# Editing a minibinder against a Flammeovirga HPt domain

The starting design is a helical minibinder of 71 residues, with no clearly predicted way of sitting on its target, an HPt domain-containing protein from Flammeovirga. All structures and outcomes here are computed predictions, and none has been verified by measurement.

Target sequence: MEKTRIDLTYLETFAGGDKNFIKEMMERFLSDAPIQLTEIKQGIESKDWKVAYKSLHSFKSSVNFIAIQKIKDHVLSMEKMAKAEKDLDQLPQEYDKLENEIQLLINELKINLI

Starting design: NMKNFTSFQKFYARYIARQTLKNFERVARESGSVEDGEAAKDAAIAEYKEHFADDPDFLELLLELVKEAFQ

Predicted structure:
């Protein structure tokens, strides 16, 4: 059903057809996302819930403008778990699911930049 | 407070702030009214507060950059 993980609706509405802006946003996401995912993973693995929360919070800002609602909701859910320190035993498996989804999003973004 | 933001966040917030000023200038010029420009700025800020309500750190960055753009 859903074949793409990209949702640029707000950026395109706001940017008014500024293709260079949209391209820059996608390129910066591609550059930042692997680093942000590594930071999230490290926070979870070390059980440093402040690092996990802070890195998820920062990643949420990027995902909110690039990704479909399902992915945005997933990041928000993990951020809430880390912030409240609730359901923490679920965070490693939720990270694995998120990493897979973001890799697919990254691949789709790369196709859009060709 | 720029030190805890990604390249993506900084670029986006700076872009939004610049567009806010440009739209203020455009509205004021086209209407002949600085008050109309100010209303457009206030409406944009209200929209940012609503849209970014779940990311208060980014909203704070954005509003600071808007303030700086208008200095």
């Amino acid at each position: 059903m859903e074949k793409t993980r990209i949702d640029l609706t707000y950026l395109e509405t706001f940017a008014g057809g500024d293709k260079n802006f949209i391209k820059e946003m996608m390129e910066r996401f591609l550059s930042d996302a692997p680093i942000q995912l590594t930071e999230i993973k490290q926070g979870i693995e070390s059980k440093d819930w402040k690092v996990a929360y802070k890195s998820l919070h920062s990643f949420k800002s990027s995902v909110n403008f690039i990704a479909i609602q399902k992915i945005k909701d997933h990041v928000l859910s993990m951020e809430k778990m880390a912030k409240a320190e609730k359901d923490l035993d679920q965070l490693p498996q939720e990270y694995d699911k998120l990493e897979n989804e973001i890799q697919l999003l990254i691949n789709e973004l790369k196709i859009n930049l060709i | 407070n720029m030190k805890n933001f990604t390249s993506f966040q900084k670029f986006y917030a700076r872009y939004i702030a610049r567009q806010t000023l440009k739209n203020f200038e455009r509205v004021a010029r086209e209407s002949g009214s600085v008050e109309d420009g100010e209303a457009a700025k206030d409406a944009a800020i209200a929209e940012y507060k609503e849209h970014f309500a779940d990311d208060p750190d980014f909203l704070e960055l954005l509003l600071e950059l808007v303030k700086e753009a208008f200095q």

Each round edits the parent sequence, meaning the best design so far.

## Round 1: D54→Q

The D54→Q variant's predicted binding parallels that of the parent sequence. The edit removes a negative charge from a binder loop, but neither version docks convincingly, so there are no contacts to compare.

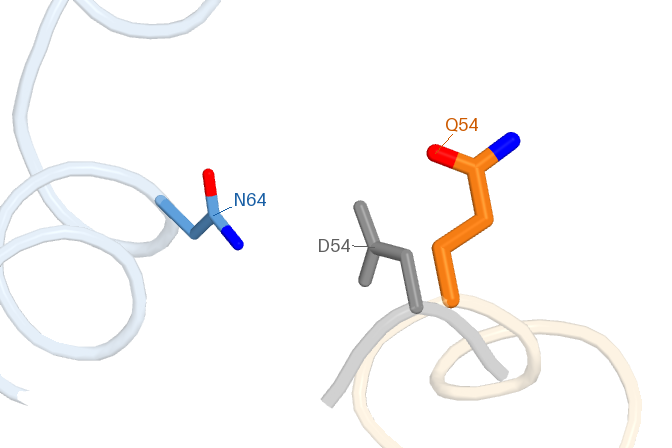
Binder edit D54→Q, with the old side chain in gray, the new one in orange and target N64 in blue. In every panel, a dashed line is a polar contact in that particular model; the description keeps to bonds found in a majority of the models.

## Round 2: Y15→F

Y15→F is expected to leave binding about as it is. Removing this hydroxyl from the binder's first helix leaves the placement uncertain, and the parent sequence keeps its tyrosine.

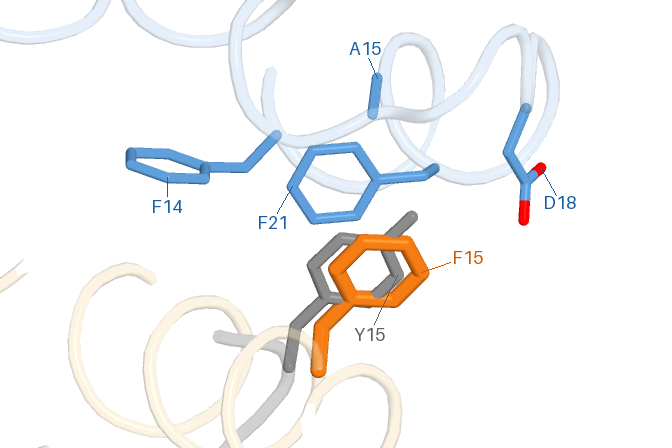
Y15→F with target F14, A15, D18 and F21.

## Round 3: E47→A

If we introduce E47→A, we see essentially steady binding in the model. Alanine suits a helix, but trimming this acidic side chain from the binder's second helix gives it no definite site. The edit is set aside.

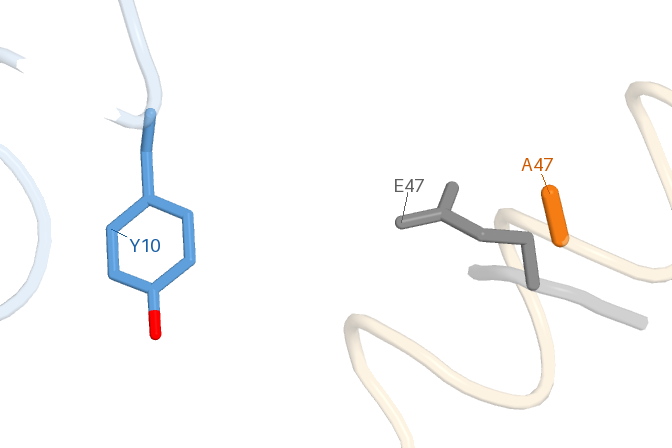
E47→A with target Y10.

## Round 4: D54→V

With D54→V present, the binder's hold is predicted to stay much the same. A branched, nonpolar side chain in this loop settles the docking no better than glutamine does, so D54 stays.

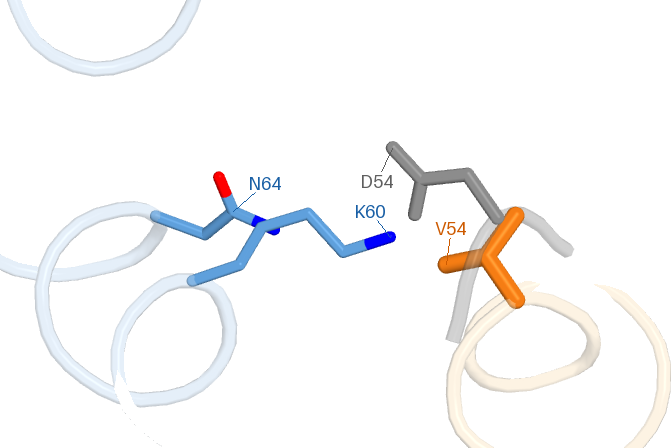
D54→V with target K60 and N64.

## Round 5: D57→R

The D57→R variant roughly matches the parent sequence in computed binding. Reversing this charge in the binder's third helix leaves the complex unresolved, and the starting design remains the parent.

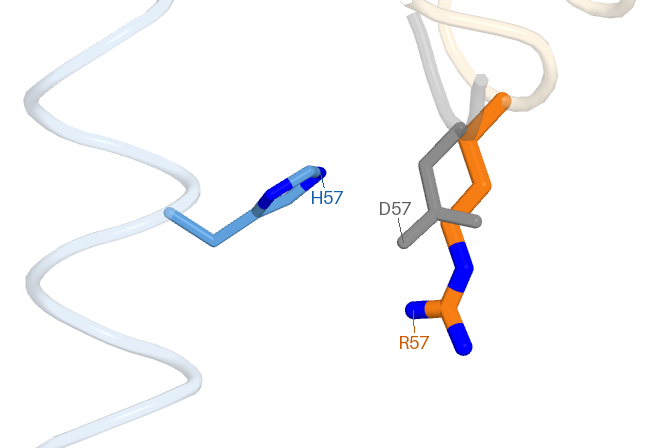
D57→R with target H57.

## Round 6: Y12→E

Y12→E is expected to weaken binding. A carboxylate replaces an aromatic ring on the binder's first helix. Lost hydrophobic surface may be the cost, though neither version is placed well enough for contacts to tell us. The edit is dropped.

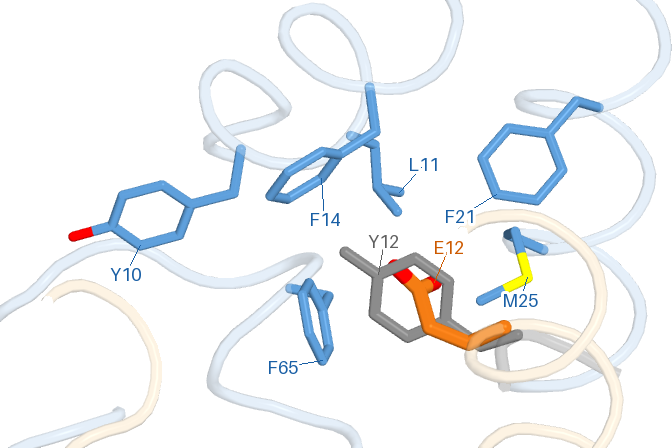
Y12→E with target Y10, L11, F14, F21, M25 and F65.

## Round 7: Y12→F

If we introduce Y12→F, we see far tighter predicted binding. The previously unplaced binder now docks in a defined way, with its F12 nestled among target L11, F14, F21, M25 and F65.

The only chemical difference is a hydroxyl. These neighbours are all nonpolar, so tyrosine would probably have to shed water from that group without gaining a hydrogen-bond partner. Phenylalanine supplies the ring without that penalty, and it is carried forward.

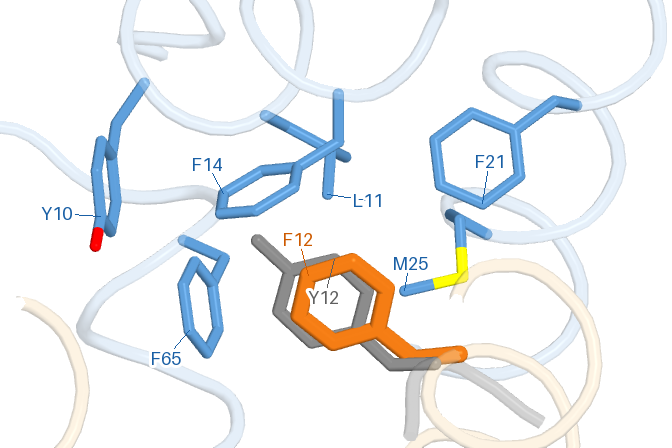
Y12→F with target Y10, L11, F14, F21, M25 and F65.

## Round 8: Y15→N

With Y15→N present, the modelled hold loosens. Binder Y15 lies against target D18 and F21, hydrogen-bonding to D18 and the backbone of A15. Asparagine keeps only the F21 contact, presumably being too short to reach the polar partners. Binder T6 also loses its hydrogen bond and packing with target D32. Y15 stays.

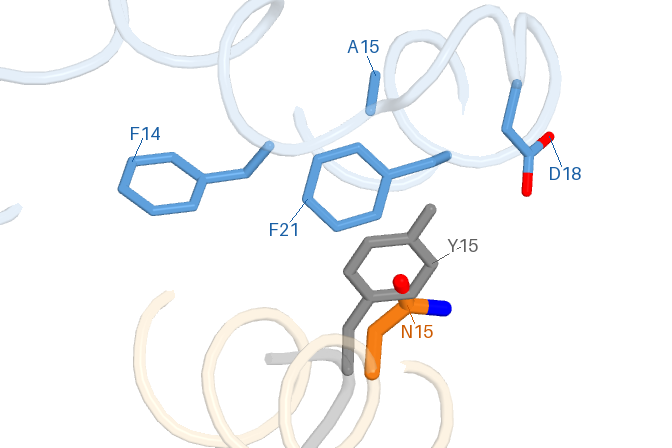
Y15→N with target F14, A15, D18 and F21.

## Round 9: F12→K

The F12→K variant's predicted binding falls far below that of the parent sequence. Without the ring in the target's hydrophobic cluster, the binder no longer has a reliable placement. Burying a charge there is probably too costly, which would also fit the glutamate result. F12 is retained.

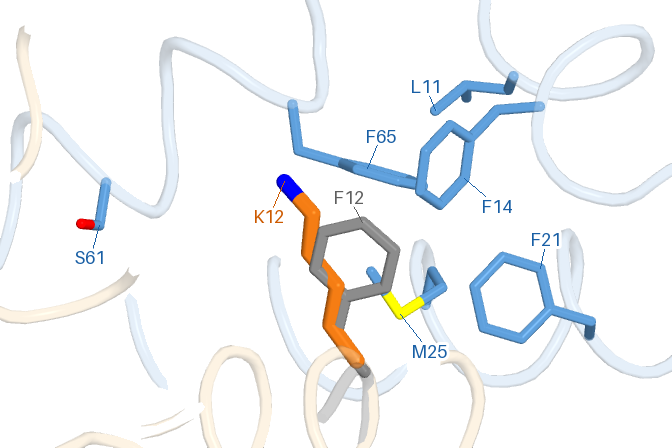
F12→K with target L11, F14, F21, M25, S61 and F65.

## Round 10: F8→M

F8→M is expected to improve binding. On the binder's first helix, F8 touches target M25, R28, F29, S62, F65 and I66, while its backbone hydrogen-bonds to D32. Methionine keeps all of this except I66. Binder F12 also loses touch with target L11, and hydrogen bonds disappear from binder T6 to target D32 and binder D55 to target S61.

These losses do not explain the gain. Perhaps a flexible chain fits this hollow with less strain than a rigid ring. M8 joins the parent sequence.

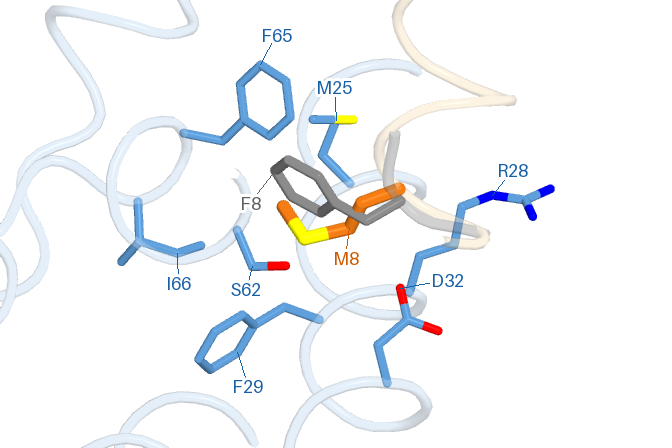
F8→M with target M25, R28, F29, D32, S62, F65 and I66.

## Round 11: F11→E

If we introduce F11→E, the model gives looser binding. Binder F11, also on the first helix, rests across target F21, E24, M25 and R28. Glutamate forms a salt bridge with R28, but gives up F21 and brings its negative charge close to E24. The backbone hydrogen bond from binder S7 to target D32 goes too.

Repulsion and lost aromatic packing probably outweigh both the salt bridge and some added contacts from binder F12 and Y15. The parent sequence keeps F11.

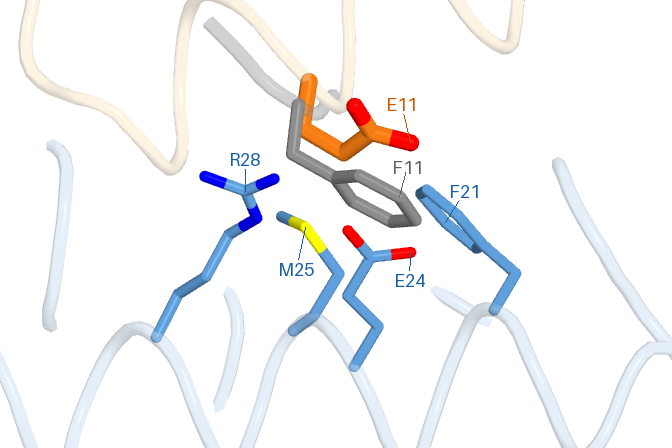
F11→E with target F21, E24, M25 and R28.

## Round 12: M8→Y

With M8→Y present, the binder's hold is predicted to loosen greatly. Tyrosine keeps methionine's contacts and adds hydrogen bonds to the target's S61 and S62 backbones and S62 side chain. Binder D55 also regains its bond to target S61.

The contacts alone would suggest the opposite result. Since methionine also beats phenylalanine here, I suspect the site is cramped for a ring, and burying a hydroxyl may add to the cost. M8 stays.

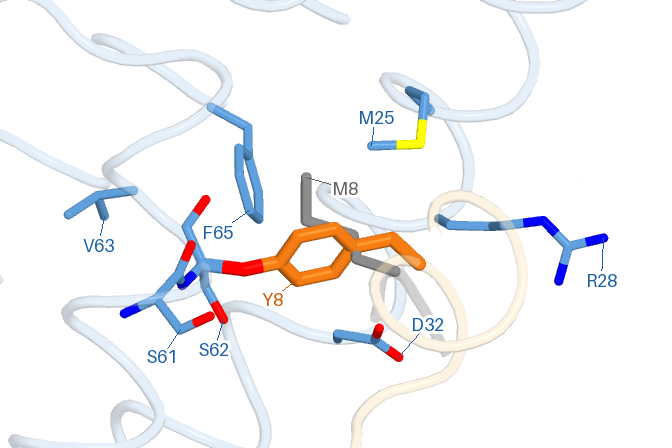
M8→Y with target M25, R28, D32, S61, S62, V63 and F65.

## Round 13: Y15→M

The Y15→M variant underperforms the parent sequence in predicted binding. Methionine cannot reproduce tyrosine's hydrogen bonds to target A15 and D18, and settles against F21, E24 and M25.

The binder shifts as well. Its M8 leaves target F65 and meets D32 and Q36, its Q9 touches target S58, and its S7 and S7's neighbour M8 lose their backbone hydrogen bonds to target D32. This suggests that Y15 helps hold the helix in register, and the edit is dropped.

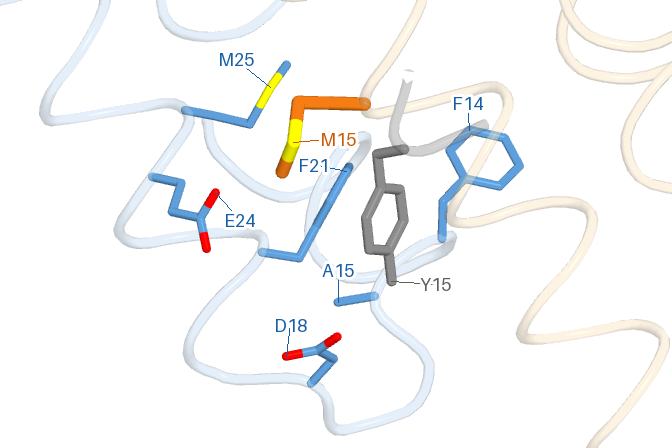
Y15→M with target F14, A15, D18, F21, E24 and M25.

## Round 14: Y15→K

Y15→K is expected to weaken binding sharply. Lysine abandons tyrosine's partners to lie along target E24 and M25, forming a salt bridge with E24. Again the binder shifts, losing the backbone bonds to target D32 and the contact between its M8 and target F65.

New contacts, including a backbone bond from binder S7 to target R28, apparently cannot compensate. Unlike asparagine and methionine, lysine also loses target F21, which may explain the larger drop. Y15 is retained.

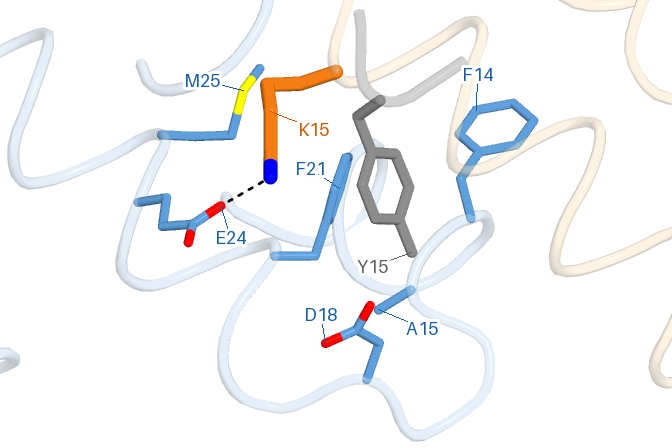
Y15→K with target F14, A15, D18, F21, E24 and M25.

## Round 15: F12→W

If we introduce F12→W, we see far looser computed binding. Tryptophan keeps target F14, F21, M25 and F65 and also reaches Y10 and L11. However, binder Y15 now touches target A15 without hydrogen-bonding to its backbone, and binder H51 loses its bond to target Y10. The larger ring probably crowds the site and disturbs its neighbours. F12 stays.

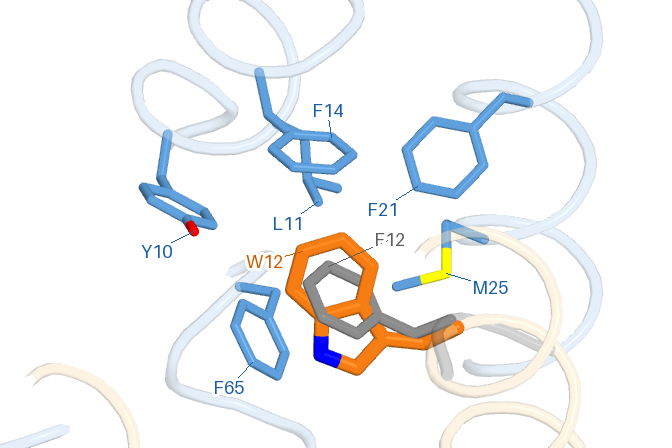
F12→W with target Y10, L11, F14, F21, M25 and F65.

## Round 16: I16→L

With I16→L present, the binder's hold is predicted to tighten. Both side chains reach target F14 from the first helix, so the contact changes lie elsewhere. Binder Y15 trades its hydrogen bond to target D18 for one to the F14 backbone, binder D55 bonds to target S61, and binder F58 meets target F65.

Leucine branches farther from the backbone and favors helices more than isoleucine does, which may let the binder seat more comfortably. The edit is kept.

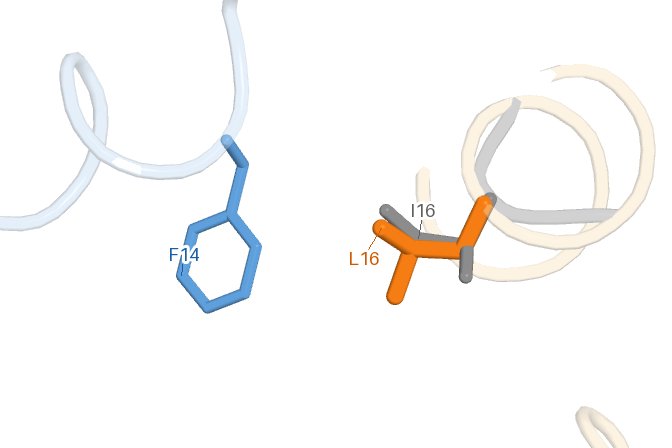
I16→L with target F14.

## The resulting design

The best design overall carries Y12→F, F8→M and I16→L. It has a confidently modelled interface and is predicted to bind far better than the start.

Final sequence: NMKNFTSMQKFFARYLARQTLKNFERVARESGSVEDGEAAKDAAIAEYKEHFADDPDFLELLLELVKEAFQ

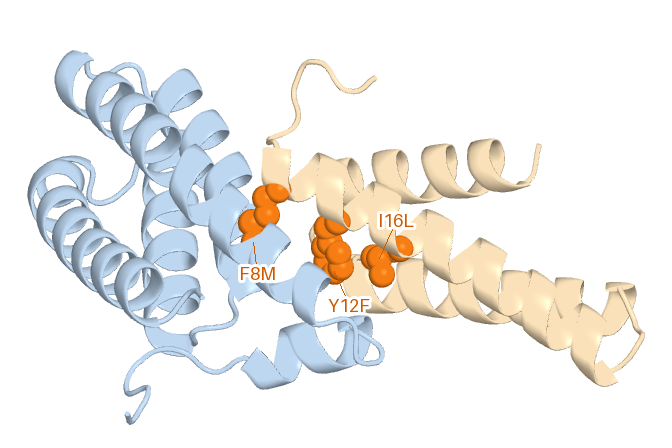
The whole final complex, with the target in pale blue, the binder in pale orange and side chains that differ from the start as orange spheres.

## What this target wants from a binder

The predictions favor a helix laid across the target's hydrophobic patch around F14, F21, M25 and F65. Binder position 12 does best with phenylalanine, while a hydroxyl, either charge or a larger ring fares worse. Position 8 prefers flexible methionine to either aromatic tried, position 11 prefers phenylalanine to an acid beside target E24, and position 16 prefers leucine to isoleucine.

At binder position 15, the predictions favor tyrosine, which covers target F21 and hydrogen-bonds to the target backbone. Phenylalanine appears there only in a design without a defined site, so the hydroxyl's own contribution remains uncertain.

Around this core, the binder's S7 and M8 backbones bond to target D32, its S7 also to target R28, its Q9 and D55 to target S61, and its H51 to target Y10. Binder F52 and F58 cover target F14 and F65, respectively.

The predictions argue against putting charge or excess bulk into the core, even for a new salt bridge or hydrogen bond. They favor side chains that fit the patch and leave the helix in register.